Antibody mutations against ribosomal protein L35Ae

The target is 50S ribosomal protein L35Ae from an unclassified Candidatus Bathyarchaeota.

Target sequence: MEAVFIGYRRGPKTQNPREVLIRVRGNPGALIGRKVYWVDPKGRRSVGVIVAKHGCGDVWRARFKRPPPPQLIGSMLQIA

Starting antibody Fv, numbered sequentially along each chain: VH: QVQLVQSGAEVKKPGSSVKVSCKVSGGSFTYDFYNWVRQAPGQGLEWMGRILPLFGVTNYAQKFQGRVTITADESTSTAYMELSSLRSEDTAVYYCARELFLGILDIWGQGTMVTVSS VL: DIQMTQSPSSLSASVGDRVTITCQASQDLKKYLNWYQHKPGKAPNLLISDASNLQTGVPSRFSGSGSGTHFTFTISSLQPEDIATYYCQHGLGGKVFTFGQGTKLEIK

Modelled complex:
């Protein structure tokens, strides 16, 4: 299952750098708790968890200890 | 459903600039990428670039780097493409398209004819 | 940059014929290749995403297959309304996208 990394979540005053916004192909009904990951240039996986739906559309929030860098905005992430 | 409505045809002189608009209705504007694609007469489709309105993140085809500027106005749900230093070779129909997923362009505007002539 | 080459560049066929168009890429695209139909006077229309996924409302006579560097687009039984130019387009990398040069399809 595929997602697109679209940016970082913003709070009322600051960005939350450990939560990212993803768009998920289709309209899956239940994604909270699913794992999502990206791979760095050294081939290491960084794993996050989908924690909530973001707004009314098909945008979701995922929390990472090591989020994808800004250069990966618009790139694919994998949902396990 | 989502619709993309573009600004009307334009006639421009060489060396000038053109700014084409693409108004999005019926969906979420902020979280989708919007792409610009053109077709010159007798030619194929040519990808120019895209924008994500959320942070104004843009990517441009190398051919247009330095001449194209893609912007978005969240308050009006409108994307813009500006092409500067126009030449006759820039005569084309310019399309905006919504990116569903990683280059998948599922919804298109009606196109805007731009004619560059002296 | 990824180069995309369609074959043939143009094609004439009769109503009812099976039509096949190929797309070759200079790099491994995995499955991330899309097919569009572009009729004169209209906007391009997405037919197939990710090599083989038929879009909603697209007739079942259209199909796609392939992965890696070689992809095939097929119309199983050509109809008069299928006169158009067809384009492949890659989505690999997620930031820069390239169209093939197009295949113009005409009815004999």
């Amino acid at each position: 299952m595929e997602a697109v990394f679209i940016g970082y979540r913003r709070g009322p005053k600051t960005q939350n750098p450990r939560e990212v916004l993803i768009r998920v192909r289709g309209n899956p009904g239940a994604l909270i708790g699913r794992k999502v990951y990206w791979v760095d240039p050294k081939g290491r996986r960084s794993v996050g968890v989908i924690v909530a739906k973001h707004g009314c559309g098909d945008v979701w929030r995922a929390r990472f200890k090591r989020p994808p860098p800004p250069q990966l905005i618009g790139s694919m992430l994998q949902i396990a | 459903q989502v619709q993309l409505v573009q600004s009307g045809a334009e006639v421009k002189k060489p060396g000038s600039s053109v700014k084409v608009s693409c108004k999005v209705s019926g969906g979420s504007f902020t979280y989708d990428f919007y792409n610009w694609v053109r077709q010159a007469p007798g030619q194929g489709l040519e990808w120019m670039g895209r924008i994500l309105p959320l942070f104004g993140v843009t990517n441009y085809a190398q051919k247009f780097q330095g001449r194209v500027t893609i912007t978005a106005d969240e308050s009006t749900s409108t994307a813009y493409m500006e092409l500067s230093s126009l030449r006759s070779e820039d005569t084309a129909v310019y399309y905006c398209a919504r990116e569903l997923f990683l280059g998948i362009l599922d919804i298109w505007g009606q196109g805007t004819m731009v004619t560059v002539s002296s | 940059d990824i180069q995309m080459t369609q074959s043939p560049s143009s094609l004439s066929a009769s109503v009812g014929d099976r039509v096949t168009i190929t797309c070759q890429a200079s790099q491994d695209l995995k499955k991330y290749l899309n097919w569009y139909q572009h009729k004169p006077g209209k906007a391009p229309n997405l037919l197939i995403s990710d090599a083989s996924n038929l879009q909603t409302g697209v007739p079942s006579r259209f199909s796609g297959s392939g992965s890696g560097t070689h992809f095939t687009f097929t119309i199983s039984s050509l109809q008069p309304e299928d006169i158009a130019t067809y384009y492949c387009q890659h989505g690999l990398g997620g930031k820069v996208f390239t169209f093939g040069q197009g295949t113009k399809l005409e009815i004999k």

All structures and effects below are predictions from a structural model, plausible but unverified by measurement.

Trial 1. The starting design is the first template, and it receives heavy-chain p.Phe33Tyr. In CDR-H1, Phe33 rests against target Gly74. Flag on p.Phe33Tyr: predicted affinity loss. The variant cannot be placed reliably on the target. Glycine lets a ring lie close to the backbone, and that fit may leave little room for an added hydroxyl.

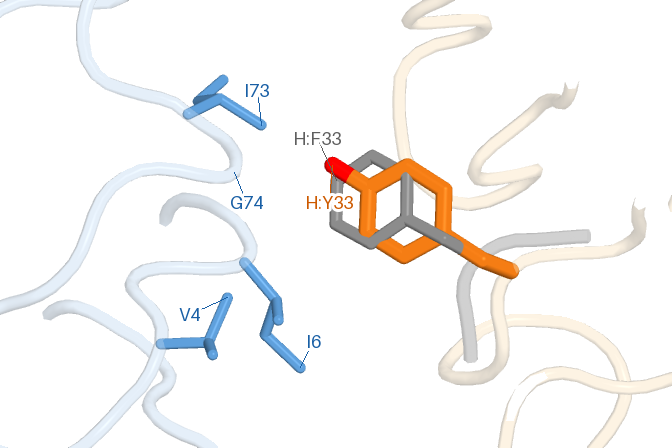
Heavy-chain p.Phe33Tyr near target Val4, Ile6, Ile73 and Gly74, with the old side chain gray, the new one orange and target residues blue. These views use one predicted model apiece and draw its polar contacts as dashes; the text follows the consensus of the predictions, so the two can differ.

Trial 2. Light-chain p.Asp50Ala changes a CDR-L2 residue that forms a salt bridge with target Arg25. Within the binder, this change is predicted to decrease affinity for the target. No dependable binding arrangement emerges. Alanine cannot pair with arginine, so the missing charge is the likely cause.

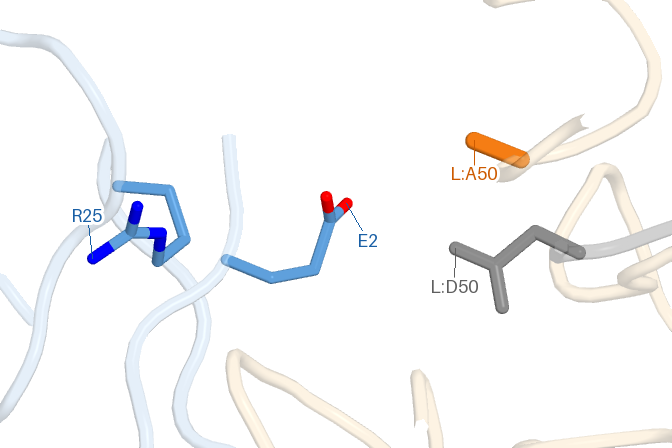
Light-chain p.Asp50Ala with target Glu2 and Arg25.

Trial 3. Heavy-chain p.Leu54Pro is paired with light-chain p.Lys95Glu. Leu54 in CDR-H2 only grazes target Ile6, Arg10 and Leu21, while Lys95 in CDR-L3 hydrogen-bonds to the backbone of target Gln71. Binding-wise, the variant is predicted to be impaired. Its position on the target is uncertain. Proline may distort the loop, and a glutamate side chain cannot donate lysine's hydrogen bond, but neither mutation can be singled out.

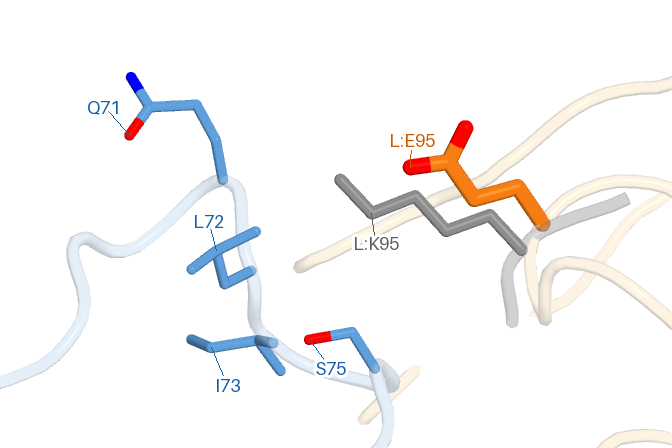
Light-chain p.Lys95Glu with target Gln71, Leu72, Ile73 and Ser75.

Trial 4. The heavy chain takes p.Leu52Ile and p.Leu100Pro. Leu52 in CDR-H2 lies against target Ile6, and Leu100 in CDR-H3 brushes target Arg23. Flag on this pair: predicted affinity loss. The modelled complex is too uncertain to read contacts from. Isoleucine branches nearer the backbone and proline restricts the backbone itself, so either could disturb a loop's fit.

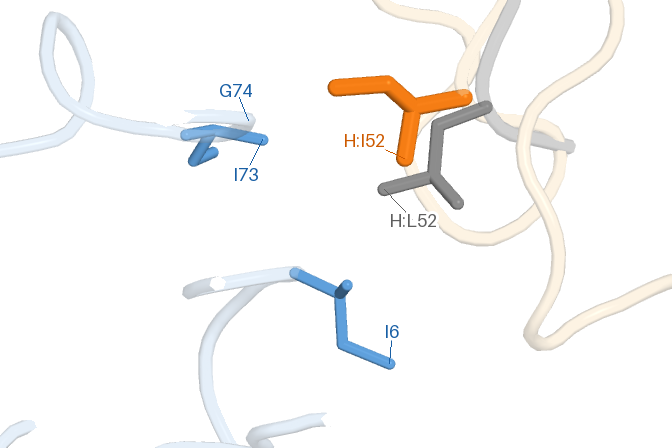
Heavy-chain p.Leu52Ile, overlaid on the template's pose, with target Ile6, Ile73 and Gly74.

Trial 5. Heavy-chain p.Phe101Leu comes with light-chain p.Gly94Arg. Phe101 in CDR-H3 covers target Glu2, Ala3, Val4, Val24 and Arg25, while Gly94 in CDR-L3 just reaches target Gly74. Within the binder, these changes are expected to decrease affinity. The variant finds no convincing placement. Leucine lacks the ring's broad face, and arginine adds bulk and charge where there was no side chain; either or both could be responsible.

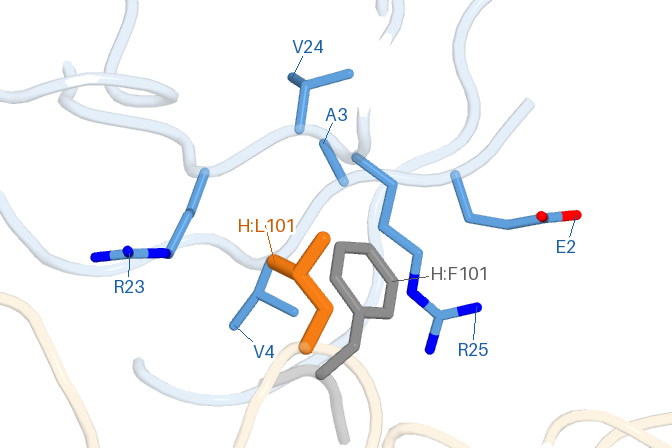
Heavy-chain p.Phe101Leu with target Glu2, Ala3, Val4, Arg23, Val24 and Arg25.

Trial 6. Heavy-chain p.Leu54Tyr replaces the CDR-H2 leucine that skims target Ile6, Arg10 and Leu21. Binding-wise, the p.Leu54Tyr variant is predicted to be improved, and it becomes the template. Tyr54 nestles against target Tyr8, Arg10 and Leu21 and hydrogen-bonds to the backbone of the first two, while its own backbone also bonds to Arg10. Heavy-chain Glu74 gains a salt bridge with target Arg10, although light-chain Lys31 loses one with target Glu2. A long ring with a polar tip probably fills space that leucine leaves open.

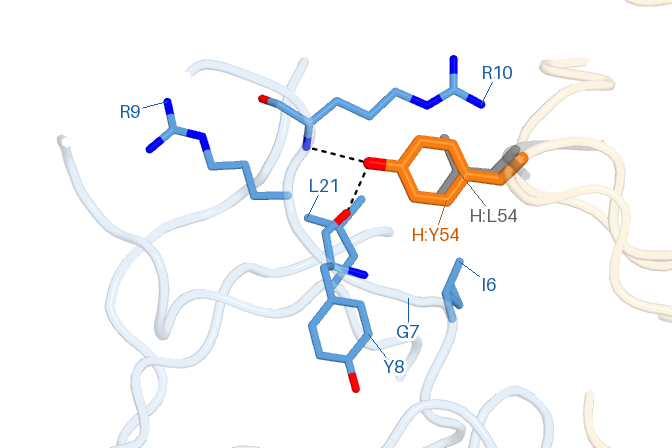
Heavy-chain p.Leu54Tyr with target Ile6, Gly7, Tyr8, Arg9, Arg10 and Leu21.

Trial 7. Heavy-chain p.Phe33Asn joins light-chain p.Asp50Glu. The original residues contact target Gly74 and form the salt bridge with target Arg25, respectively. Flag on this pair: large predicted affinity loss. No trustworthy complex results. Asparagine gives up the hydrophobic ring, and glutamate keeps the charge but may hold it too far out. Their separate effects are unknown.

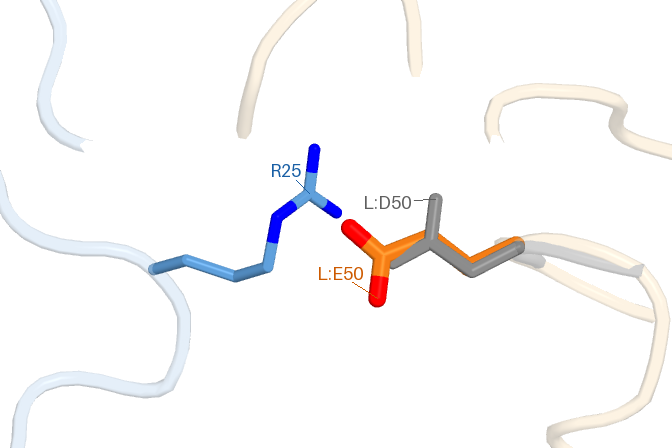
Light-chain p.Asp50Glu, overlaid on the template's pose, with target Arg25.

Trial 8. The heavy chain receives p.Phe55Leu and p.Phe101Tyr. In this template, Phe55 in CDR-H2 meets target Tyr8 and Ile73, and Phe101 spans target Glu2 to Val4 and Arg23 to Arg25. Within the binder, these changes are predicted to decrease affinity. Tyr101 adds hydrogen bonds to the backbone of target Glu2 and Ala3 but leaves Arg23 and Val24, and Leu55 makes only glancing contacts. Heavy-chain Tyr54 loses its hold on target Arg10, and heavy-chain Arg98 sits near the like-charged target Arg25. The new hydrogen bonds apparently do not repay these combined costs.

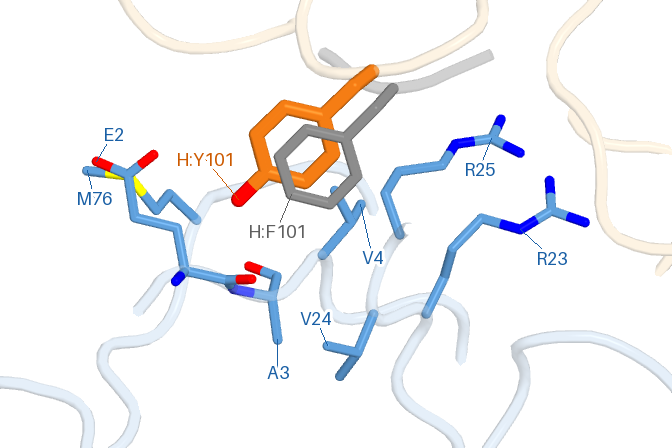
Heavy-chain p.Phe101Tyr with target Glu2, Ala3, Val4, Arg23, Val24, Arg25 and Met76.

Trial 9. Heavy-chain p.Asp32Tyr changes a CDR-H1 residue that forms a salt bridge with target Arg23. Binding-wise, the variant is expected to be improved, and it is the new template. Tyr32 lies against Arg23, whose backbone hydrogen-bond partner switches from heavy-chain Tyr31 to Leu100. Light-chain Lys31 regains its salt bridge with target Glu2. An aromatic face can suit arginine's flat, charged end, and here that may be worth more than a charge pair competing with water.

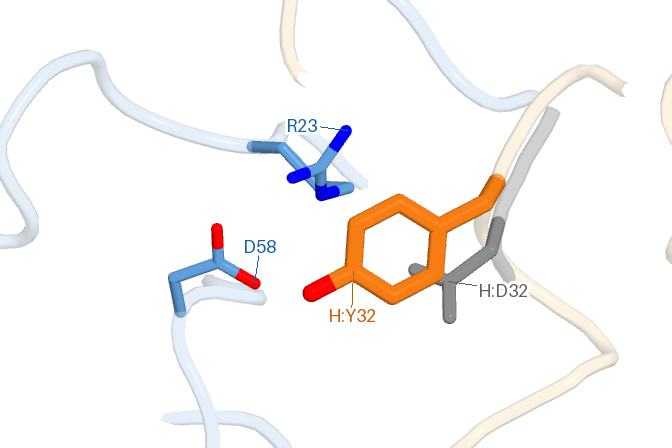
Heavy-chain p.Asp32Tyr with target Arg23 and Asp58.

Trial 10. Heavy-chain p.Tyr32Asp and p.Phe33Ser replace the neighboring rings that touch target Arg23 and Gly74. Flag on this pair: large predicted affinity loss. Asp32 restores its salt bridge, but Ser33 makes no lasting target contact, and heavy-chain Leu100 loses its backbone bond to target Arg23. Undoing trial 9 probably explains part of the drop. Serine may add to it by being too small to cover target Gly74.

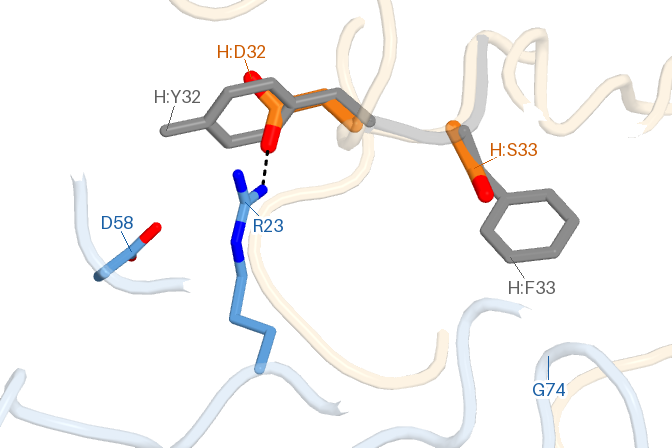
Heavy-chain p.Tyr32Asp and p.Phe33Ser with target Arg23, Asp58 and Gly74.

Trial 11. Heavy-chain p.Phe101His alters the ring lying across target Glu2, Ala3, Val4, Val24 and Arg25. Within the binder, the p.Phe101His change is predicted to decrease affinity for the target. His101 keeps all these partners except Val24, so the contacts alone explain little. A smaller, more polar ring probably covers this partly hydrophobic patch less well.

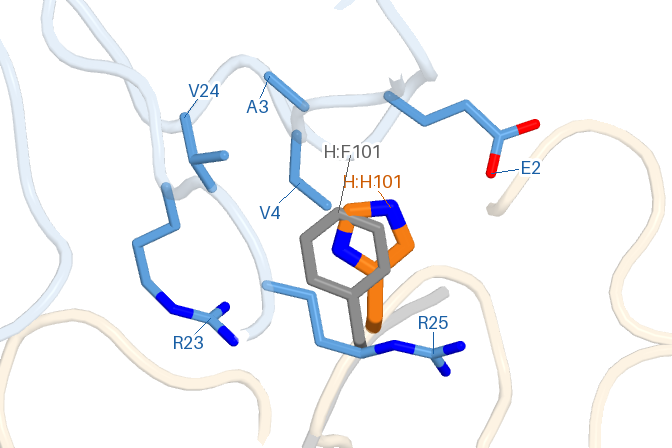
Heavy-chain p.Phe101His with target Glu2, Ala3, Val4, Arg23, Val24 and Arg25.

Trial 12. Heavy-chain p.Tyr54Ile replaces a tyrosine that contacts target Ile6, Gly7, Arg10 and Leu21 and hydrogen-bonds to the backbone of target Tyr8 and Arg10. Binding-wise, the variant is predicted to be severely impaired. Ile54 only brushes Ile6, Arg10 and Leu21, much as the original leucine does. Hydrophobicity alone seems insufficient here without tyrosine's reach and hydroxyl.

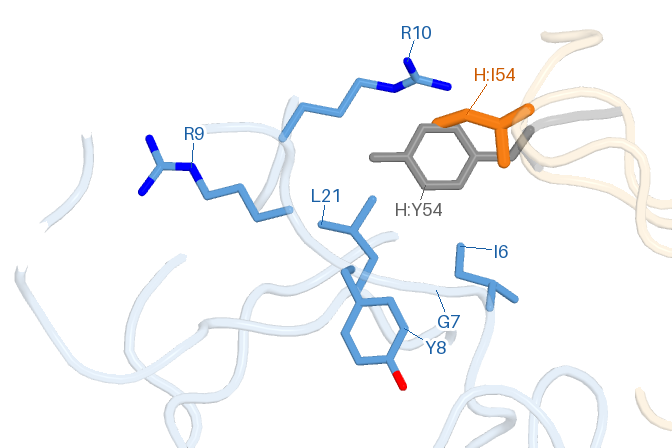
Heavy-chain p.Tyr54Ile with target Ile6, Gly7, Tyr8, Arg9, Arg10 and Leu21.

Trial 13. Heavy-chain p.Leu52Asp changes the CDR-H2 residue resting on target Ile6. Flag on p.Leu52Asp: large predicted affinity loss. The model cannot settle on where the variant sits. Aspartate probably pays heavily for shedding water beside a hydrophobic side chain that offers it no charge partner.

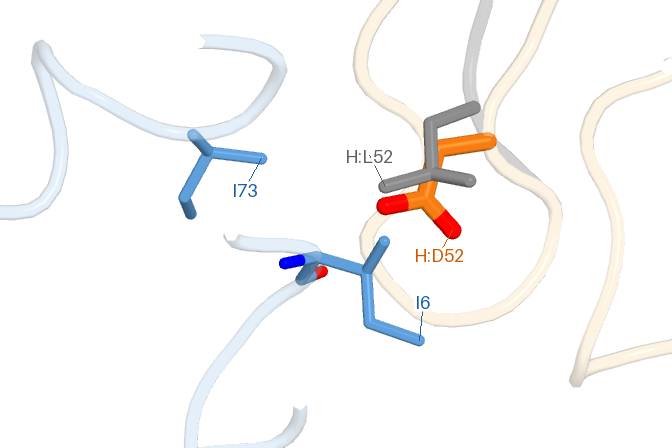
Heavy-chain p.Leu52Asp with target Ile6 and Ile73.

Trial 14. Heavy-chain p.Leu100Trp and p.Leu102Glu both fall in CDR-H3. Leu100 bonds through its backbone to target Arg23, and Leu102 touches target Val4 and Met76. Within the binder, these changes are expected to decrease affinity. Trp100 keeps the backbone bond and also reaches target Arg25, while Glu102 keeps Met76 but loses Val4. A charge on this hydrophobic strand surface is a plausible cost, though tryptophan's bulk could also contribute.

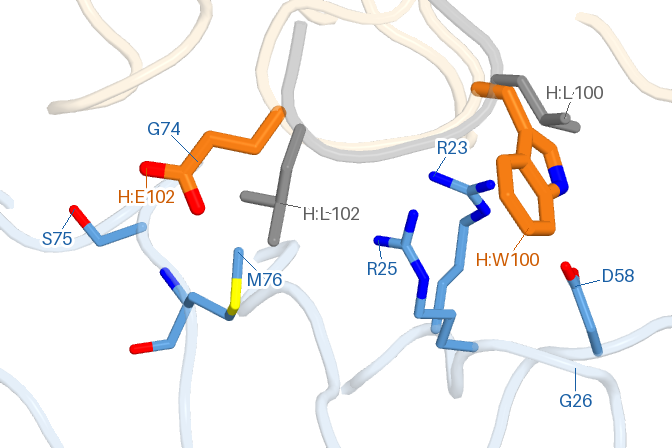
Heavy-chain p.Leu102Glu and p.Leu100Trp with target Arg23, Arg25, Gly74, Ser75 and Met76.

Trial 15. The heavy chain takes p.Val57His and p.Leu102Ile. Val57 in CDR-H2 contacts target Ile73, and Leu102 contacts target Val4 and Met76. Binding-wise, the variant is predicted to be improved, and both mutations enter the template. His57 stays against Ile73, and Ile102 adds target Ser75 to its partners. Heavy-chain Tyr54 no longer lies against target Arg10, nor heavy-chain Phe101 against target Val24. Isoleucine may fit the strand surface more closely, but the gain cannot be assigned to either mutation alone.

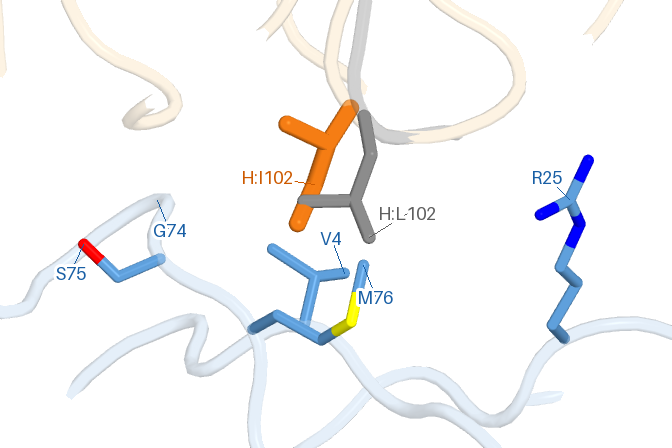
Heavy-chain p.Leu102Ile with target Val4, Arg25, Gly74, Ser75 and Met76.

Trial 16. Heavy-chain p.Phe101Asp replaces the ring that now covers target Glu2, Ala3, Val4 and Arg25. Flag on p.Phe101Asp: large predicted affinity loss. The variant has no reliable placement. Although aspartate could in principle pair with Arg25, it removes the broad hydrophobic face and brings negative charge toward Glu2, and both effects probably hurt.

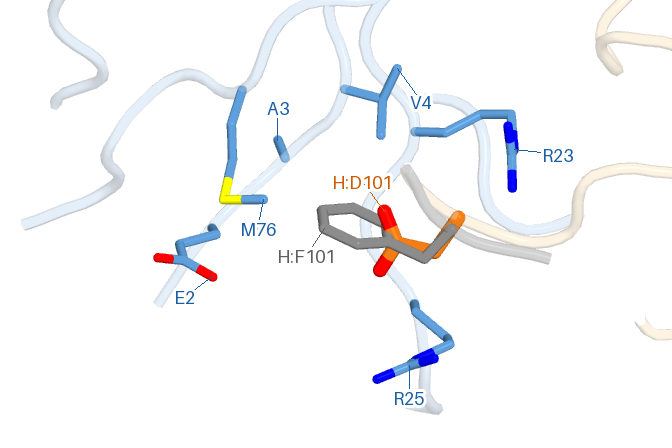
Heavy-chain p.Phe101Asp with target Glu2, Ala3, Val4, Arg23, Arg25 and Met76.

The best design is the template from trial 15, carrying heavy-chain p.Asp32Tyr, p.Leu54Tyr, p.Val57His and p.Leu102Ile with an unchanged light chain. It is predicted to bind far better than the starting design, and its interface is modelled with confidence.

Final sequence: VH: QVQLVQSGAEVKKPGSSVKVSCKVSGGSFTYYFYNWVRQAPGQGLEWMGRILPYFGHTNYAQKFQGRVTITADESTSTAYMELSSLRSEDTAVYYCARELFIGILDIWGQGTMVTVSS VL: DIQMTQSPSSLSASVGDRVTITCQASQDLKKYLNWYQHKPGKAPNLLISDASNLQTGVPSRFSGSGSGTHFTFTISSLQPEDIATYYCQHGLGGKVFTFGQGTKLEIK

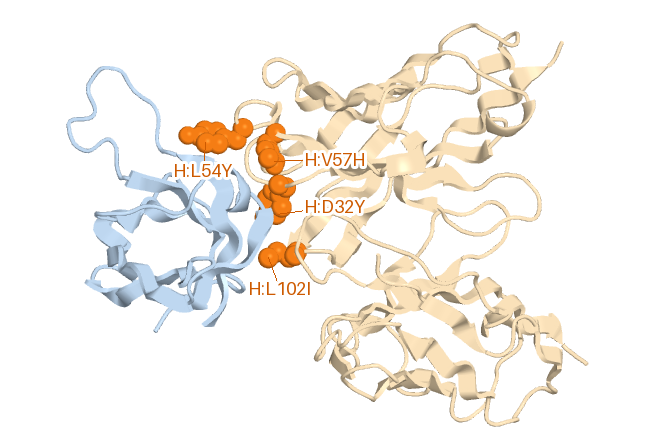
The whole final complex, with the target pale blue, the binder pale orange and the side chains that differ from the start as orange spheres.

Against this target, the predictions favor aromatic and hydrophobic coverage of the strands, supplied mostly by the heavy chain. The clearest heavy-chain preferences are Tyr54, which covers target Ile6, Gly7 and Leu21 and bonds to the Tyr8 backbone; Tyr32 against target Arg23; Phe33 over target Gly74; Leu52 on target Ile6; and Phe101 across target Glu2 to Val4 and Arg25. Heavy-chain His57 at target Ile73 and Ile102 at target Val4, Ser75 and Met76 are favored as a pair. Heavy-chain Tyr31, never mutated, also makes broad contact around target Leu21 and His54.

The light chain supplies polar contacts. The predictions favor keeping its Asp50 opposite target Arg25, and the final model retains hydrogen bonds from light-chain Tyr32 to target Glu2 and from light-chain Lys95 to the target Gln71 backbone.

The predictions argue against aspartate at heavy-chain 52 or 101, a smaller ring at 101, an aliphatic residue at 54 and an added hydroxyl at 33. Loop prolines, small polar residues at heavy-chain 33 and glutamate at heavy-chain 102 are also suspect, though they appear only in paired mutations. Each target arginine needs its own assessment, since the modelled preference is a carboxylate for Arg25 but an aromatic ring for Arg23.